# Mutating a nanobody against an HMA domain

The site on this HMA domain-containing protein from Actinomycetes posed a mixed chemical problem: a binder had to cover a helix bearing both charged side chains and glycines, a loop, and a strand with exposed polar backbone. Structures and outcomes alike were computed, so every statement about binding is a prediction with no measured affinity behind it.

Target sequence: MSSTVTYTVSGMSCGHCEKAINGEVSGLPGVTAVASDAKAGTVTVTAESPLSDEQIAAAVDEAGYELVGRAA

Starting nanobody: QVQLVESGGGLVQAGGSLRLSCAASGFTDDDLVFHWYRQAPGKEREWVAAIIVWKDITHYADSVKGRFTISRDNAKNTVYLQMNSLKPEDTAVYYCNVLDLSNSYMTPNYWGQGTQVTVSS

Modelled complex:
Amino acid sequence: MSSTVTYTVSGMSCGHCEKAINGEVSGLPGVTAVASDAKAGTVTVTAESPLSDEQIAAAVDEAGYELVGRAA
Amino acid sequence: QVQLVESGGGLVQAGGSLRLSCAASGFTDDDLVFHWYRQAPGKEREWVAAIIVWKDITHYADSVKGRFTISRDNAKNTVYLQMNSLKPEDTAVYYCNVLDLSNSYMTPNYWGQGTQVTVSS
Repeated sequence: MSSTVTYTVSGMSCGHCEKAINGEVSGLPGVTAVASDAKAGTVTVTAESPLSDEQIAAAVDEAGYELVGRAA
Repeated sequence: QVQLVESGGGLVQAGGSLRLSCAASGFTDDDLVFHWYRQAPGKEREWVAAIIVWKDITHYADSVKGRFTISRDNAKNTVYLQMNSLKPEDTAVYYCNVLDLSNSYMTPNYWGQGTQVTVSS
């Protein structure tokens, strides 16, 4: 079952951080699309099955940023 | 133009091994993430493994951990799936998928044609 979830990430300030976050998140199980928007401070992840918030948080942390949580 | 070509599939007896290849061309840099998926007849496509090329970081589905290894060629843009201790339930068409991270607002992904793996008991 495919899922798309948007997360809020702190510390995003430029396009450089978008690529770093996309790189780490894209390696998670079943991810088929990632879109980061530094202006909004968001990362949108599409995957073939739901990922845990902790998996996303770990990937965002590895990129050098901090996951705030799911966006509304 | 972008192309992904899978190869290395075939018929093998249970307990045997195969090595699949995914040759990627048409990409301008190494900002790539490769995934392997598989789809058995009448089932949904299942994620198998991933590699983040420039970090050489790998991830595996629980069903294949310890049996399958994803790796890359040092010359880049060719990714392998070494499949050991094969079981009949590993029978499927295996697909290579690559995400191109050159654009942070869009991460287009590309699929290969698939290669058949059949494991007989």

Numbering is sequential along each chain and follows no antibody scheme. All mutations were in the nanobody, whose binding loops are CDR1 to CDR3. Each variant was made from and compared with the reference, the best design up to that point.

## Across the helix and strand

Changing isoleucine 52 to valine and lysine 55 to serine in CDR2, with leucine 99 to tyrosine in CDR3, was expected to reduce affinity greatly. The original residues had met target Gly27, Glu24 and Thr32, respectively. The variant could not be placed reliably; losing the Glu24 salt bridge or crowding by tyrosine may have contributed.

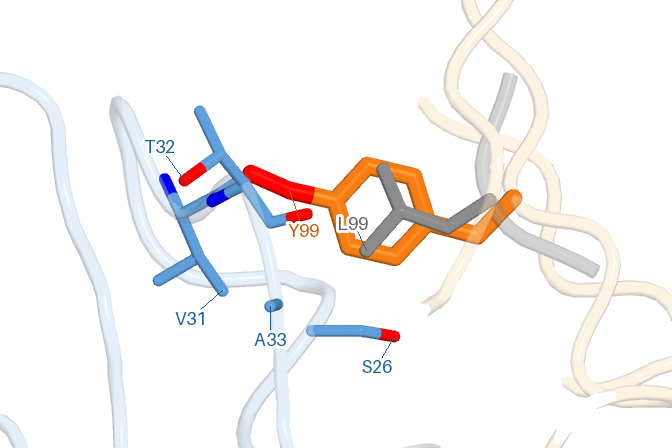
Leucine 99 to tyrosine near target Ser26 and Thr32, with the old side chain gray, the new orange and target residues blue. Dashes in these pictures mark polar contacts in a single prediction; some don't hold up in repeat predictions, and the text doesn't count them.

The modelled interaction got weaker with aspartate 31 to proline in CDR1, plus asparagine 103 to aspartate and methionine 106 to glycine in CDR3. The binding geometry was uncertain, but proline could not reproduce Asp31's salt bridge to target Lys19. The other positions had only grazed the target.

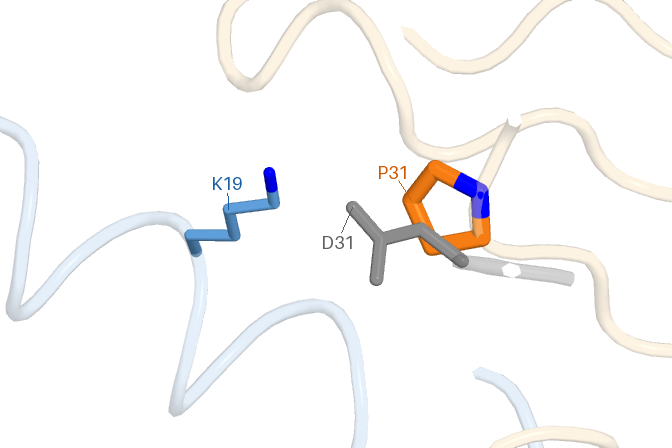
Aspartate 31 to proline beside target Lys19.

Valine 33 to isoleucine in CDR1, asparagine 103 to glycine and serine 104 to tryptophan were together expected to hurt. Val33 had rested on target Ser26, and Ser104 had hydrogen-bonded to target Glu18. No dependable complex emerged, perhaps because these sites lacked room for larger side chains.

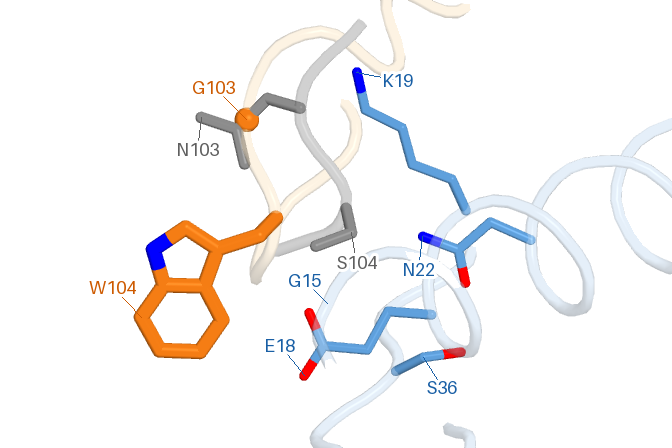
Serine 104 to tryptophan and asparagine 103 to glycine near target Glu18 and Asn22.

A large loss of affinity was predicted for threonine 107 to tryptophan with asparagine 109 to glutamine. These short CDR3 side chains had hydrogen-bonded to the backbone of target Val34 and Thr32, respectively. Longer replacements plausibly spoiled that fit, although their placement was unresolved.

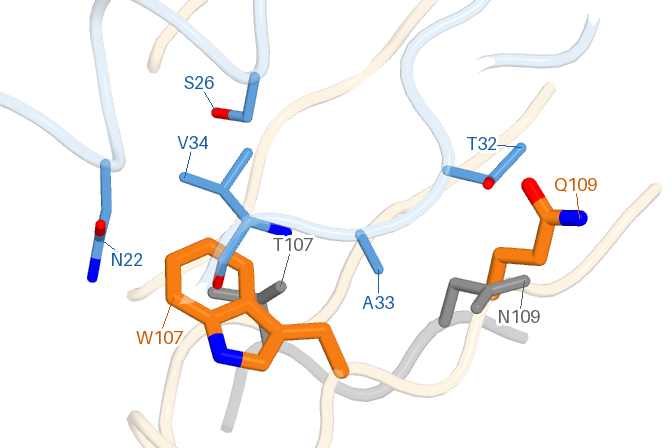
Threonine 107 to tryptophan and asparagine 109 to glutamine along target Thr32 to Val34.

## CDR3 and its surroundings

Leucine 101 to valine with tyrosine 105 to histidine was expected to enhance affinity, and this variant became the reference. Leu101 had lain against target Asn22 and Ser26, whereas the smaller valine met Gly23. His105 only brushed target Glu18, where tyrosine had rested. Binder Leu99 gained contact with target Ser26, suggesting a closer fit to the helix, although Ser104 lost its backbone bond to target Ser36.

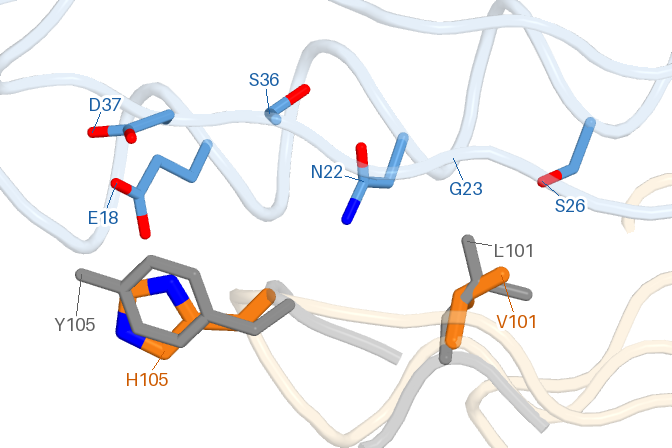
Leucine 101 to valine and tyrosine 105 to histidine near target Glu18, Gly23 and Ser36.

Predicted affinity was essentially unchanged by aspartate 31 to lysine, asparagine 103 to glutamate and serine 104 to histidine, which were not retained. The salt bridge to target Lys19 and hydrogen bond to target Glu18 disappeared. Possibly in compensation, His104 leaned on target Gly15 and Lys19, and neighbouring binder residues gained backbone hydrogen bonds.

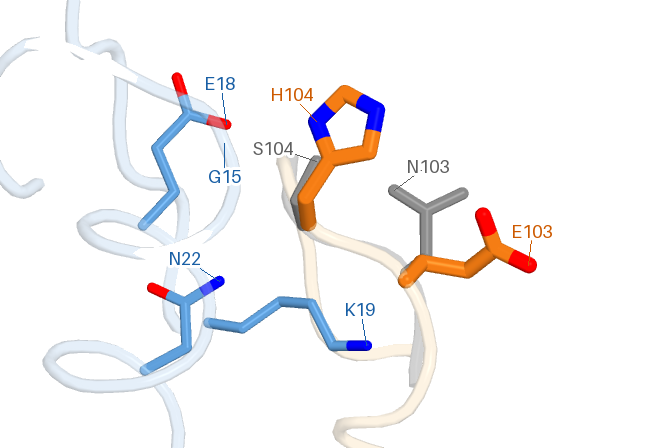
Serine 104 to histidine and asparagine 103 to glutamate near target Gly15 and Lys19.

Phenylalanine 34 to methionine in CDR1 and asparagine 109 to threonine left the modelled interaction about the same, and the reference stood. Binder position 34 had no lasting target contact either way. Thr109 lost the hydrogen bond to target Thr32, while gains and losses elsewhere apparently balanced out.

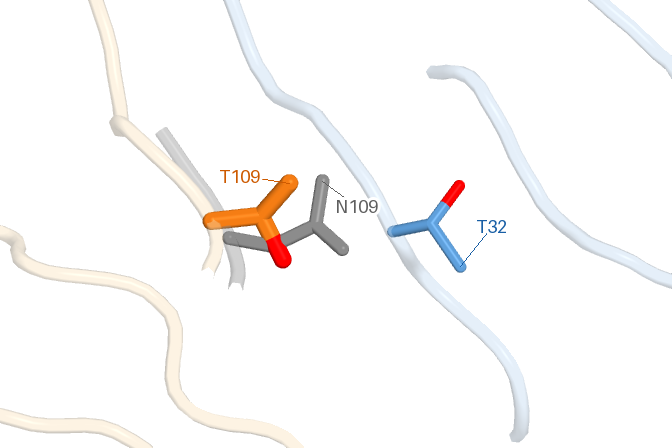
Asparagine 109 to threonine beside target Thr32.

Tryptophan 54 to tyrosine in CDR2, paired with threonine 107 to lysine, was expected to hurt severely. Trp54 had covered target Gly23, and Thr107 had bonded to target Val34 through both backbone and hydroxyl. The variant's orientation was unclear; the smaller ring or the long, charged lysine could have been responsible.

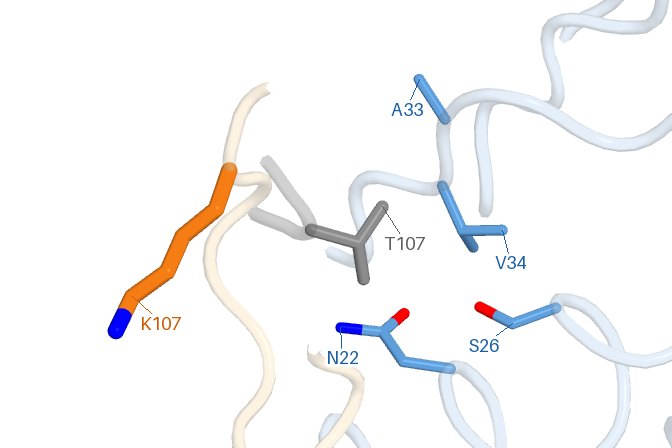
Threonine 107 to lysine near target Asn22 and Val34, with the variant overlaid on the reference's pose.

With asparagine 103 to tyrosine, proline 108 to lysine and asparagine 109 to threonine, the modelled interaction got stronger, and all were carried forward. Tyr103 only skimmed the target, Lys108 made no persistent contact, and Thr109 here kept the bond to target Thr32. Binder His105 gained a backbone bond to target Glu18. Removing proline may have let the loop settle differently, but no mutation was isolated.

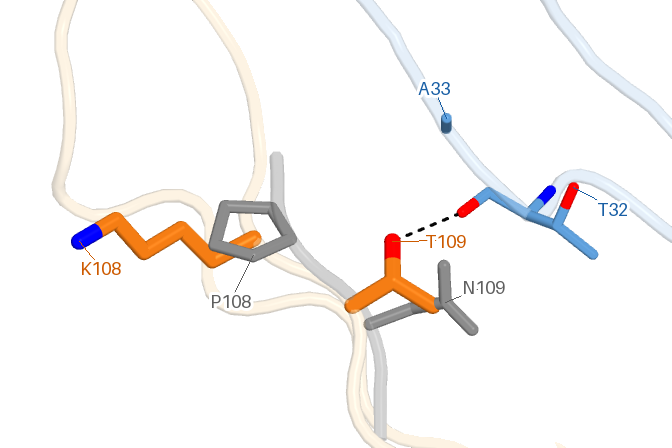
Asparagine 109 to threonine and proline 108 to lysine near target Thr32 and Ala33.

## Around target Ser26 and Ser36

Histidine 35 to isoleucine in CDR1 and serine 102 to aspartate in CDR3 were expected to reduce affinity sharply. No trustworthy arrangement was found, but isoleucine could not supply histidine's hydrogen bond to the backbone of target Ser26. Ser102 had made only glancing contact with target Lys19.

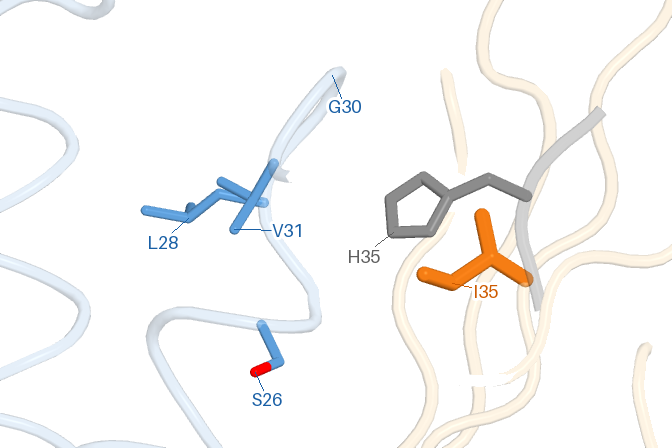
Histidine 35 to isoleucine near target Ser26 and Leu28.

Histidine 105 to tyrosine with methionine 106 to alanine was expected to make little difference and was not kept. Tyr105 preserved the backbone bonds to target Glu18, Asn22 and Ser36, and Ala106 still reached target Ala35. This stretch seemed to rely mostly on its main chain.

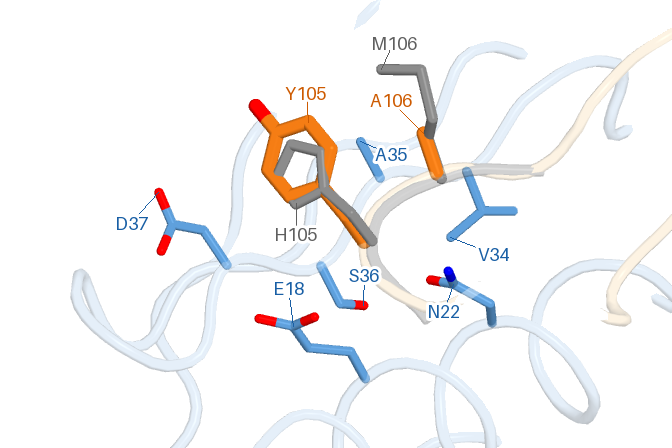
Histidine 105 to tyrosine and methionine 106 to alanine along target Ala35 to Asp37.

The modelled interaction held steady with aspartate 56 to glycine in CDR2 and histidine 105 to tyrosine, so the reference remained. Position 56 did not consistently engage the target, and tyrosine again maintained histidine's backbone bonds.

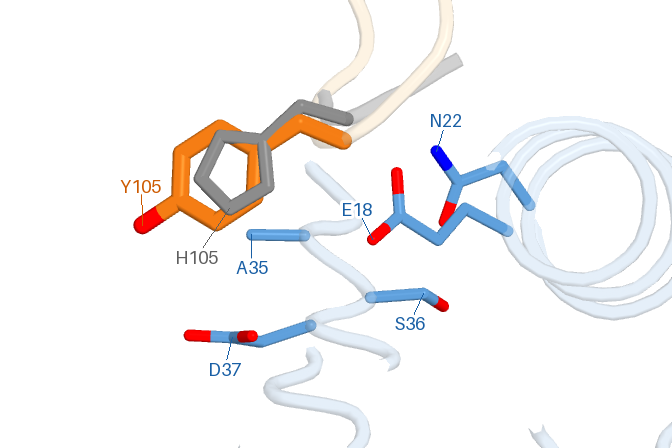
Histidine 105 to tyrosine near target Ser36 and Asp37.

Combining histidine 59 to phenylalanine in CDR2, tyrosine 103 to aspartate and serine 104 to proline made the modelled interaction much weaker. Phe59 sat more closely against target Gly27, Asp103 stayed peripheral, and Pro104 met target Glu18 and Lys19. However, binder Val101 lost its helix contact and His105 its backbone bonds to the helix, possibly because proline distorted the loop.

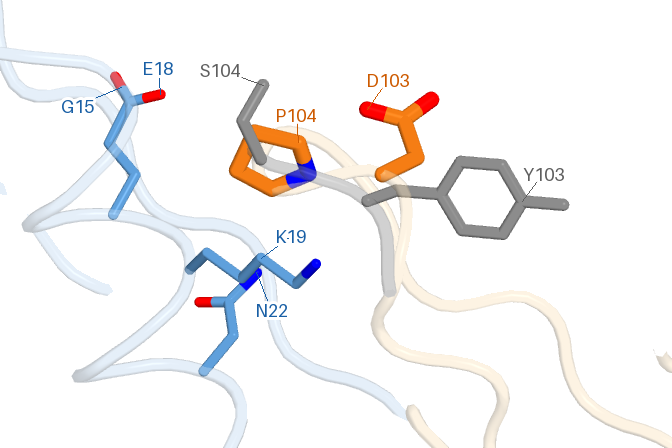
Serine 104 to proline and tyrosine 103 to aspartate near target Glu18, Lys19 and Asn22.

Histidine 35 to tyrosine alongside histidine 105 to tyrosine was expected to hurt greatly. Since Tyr105 had been tolerated, Tyr35 was the likelier cause. Yet it bonded to the backbone of target Ser26 and added a bond to Leu28. Apart from binder Lys55 losing a salt bridge to target Glu62, the contacts offered little explanation.

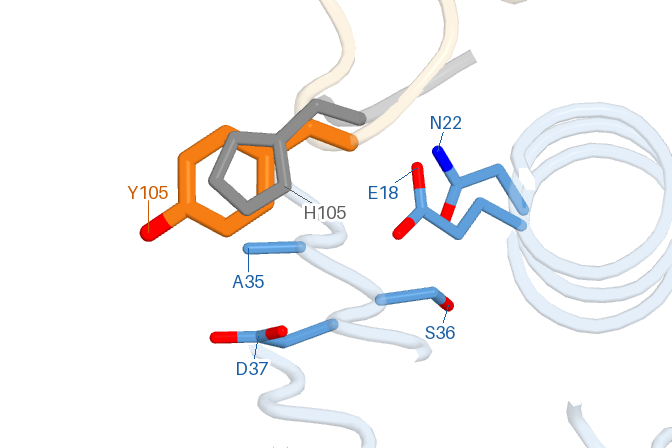
Histidine 105 to tyrosine near target Glu18, Asn22 and Ser36.

## Between the helix and strand

Aspartate 29 to serine in CDR1, isoleucine 52 to leucine and leucine 99 to isoleucine were expected to help and entered the reference. Position 29 remained without steady contact, Leu52 still met target Gly27, and Ile99 still met target Ser26, Val31 and Thr32. These unchanged contacts did not explain the gain; a subtly better hydrophobic fit was one possibility.

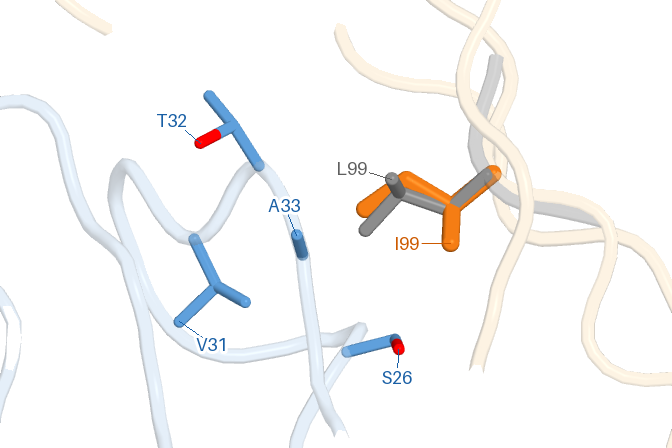
Leucine 99 to isoleucine near target Ser26, Val31 and Thr32.

Predicted affinity fell steeply with aspartate 31 to asparagine and threonine 107 to leucine. The mutations removed the charge that paired with target Lys19 and the hydroxyl that bonded to target Val34, and the complex was poorly defined. An earlier variant had tolerated losing that salt bridge, which tentatively implicated Leu107.

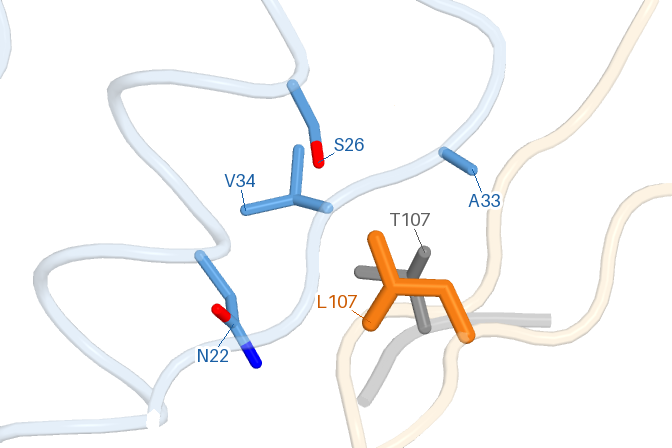
Threonine 107 to leucine near target Asn22 and Val34.

Leucine 52 to valine, isoleucine 99 to glutamate and threonine 107 to aspartate were expected to reduce affinity drastically. No reliable binding mode emerged. Valine shortened the side chain facing target Gly27, while burying carboxylates near target Val31 and Val34 would probably have been costly.

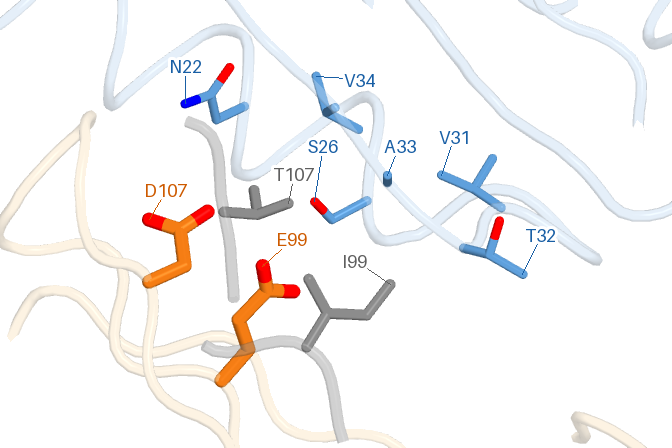
Isoleucine 99 to glutamate and threonine 107 to aspartate near target Ser26, Val31 and Val34.

After isoleucine 99 to glutamine and histidine 105 to tryptophan, the modelled interaction got far weaker. Gln99 added hydrogen bonds to the backbone of target Ser26, Val31 and Ala33, but these may not have repaid the cost of stripping water from its amide. Trp105 lost histidine's side-chain contacts with target Ser36 and Asp37, so either mutation could have contributed.

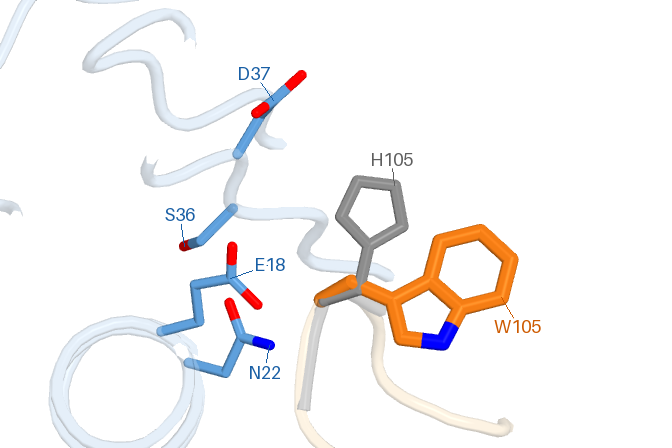
Histidine 105 to tryptophan near target Ser36 and Asp37.

## The whole interface

The best design carried Ser29, Leu52, Ile99, Val101, Tyr103, His105, Lys108 and Thr109. Its interface was modelled with confidence, and its predicted binding was far stronger than the starting nanobody's.

Final sequence: QVQLVESGGGLVQAGGSLRLSCAASGFTSDDLVFHWYRQAPGKEREWVAAILVWKDITHYADSVKGRFTISRDNAKNTVYLQMNSLKPEDTAVYYCNVIDVSYSHMTKTYWGQGTQVTVSS

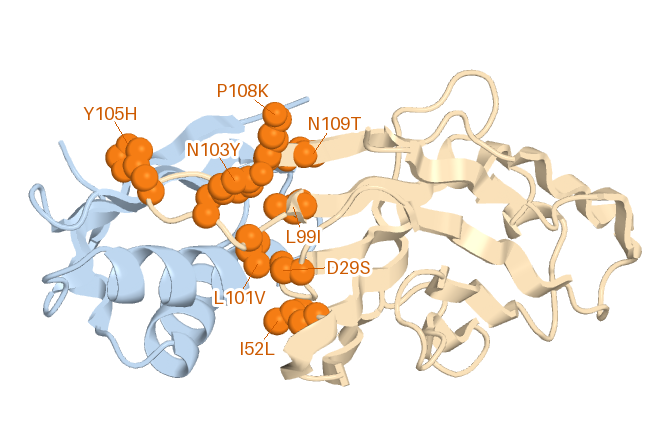
The final complex, with the target pale blue, the binder pale orange and mutated side chains as orange spheres.

The predictions favored a binder that hydrogen-bonded to the target's backbone through His35, Thr107 and a small polar residue at 109, with histidine or tyrosine at 105 pairing main chains with target Ser36. They also favored aliphatic side chains at binder positions 52, 99 and 101 against the helix. The best design retained Trp54 over target Gly23, framework Tyr37 and Trp47 against the target loop, and salt bridges from binder Asp31, Arg45 and Lys55.

Although mutations were always tested in groups, the predictions argued against replacing binder His35 or Thr107, placing polar, charged or aromatic side chains at 99, and putting proline or tryptophan at 104.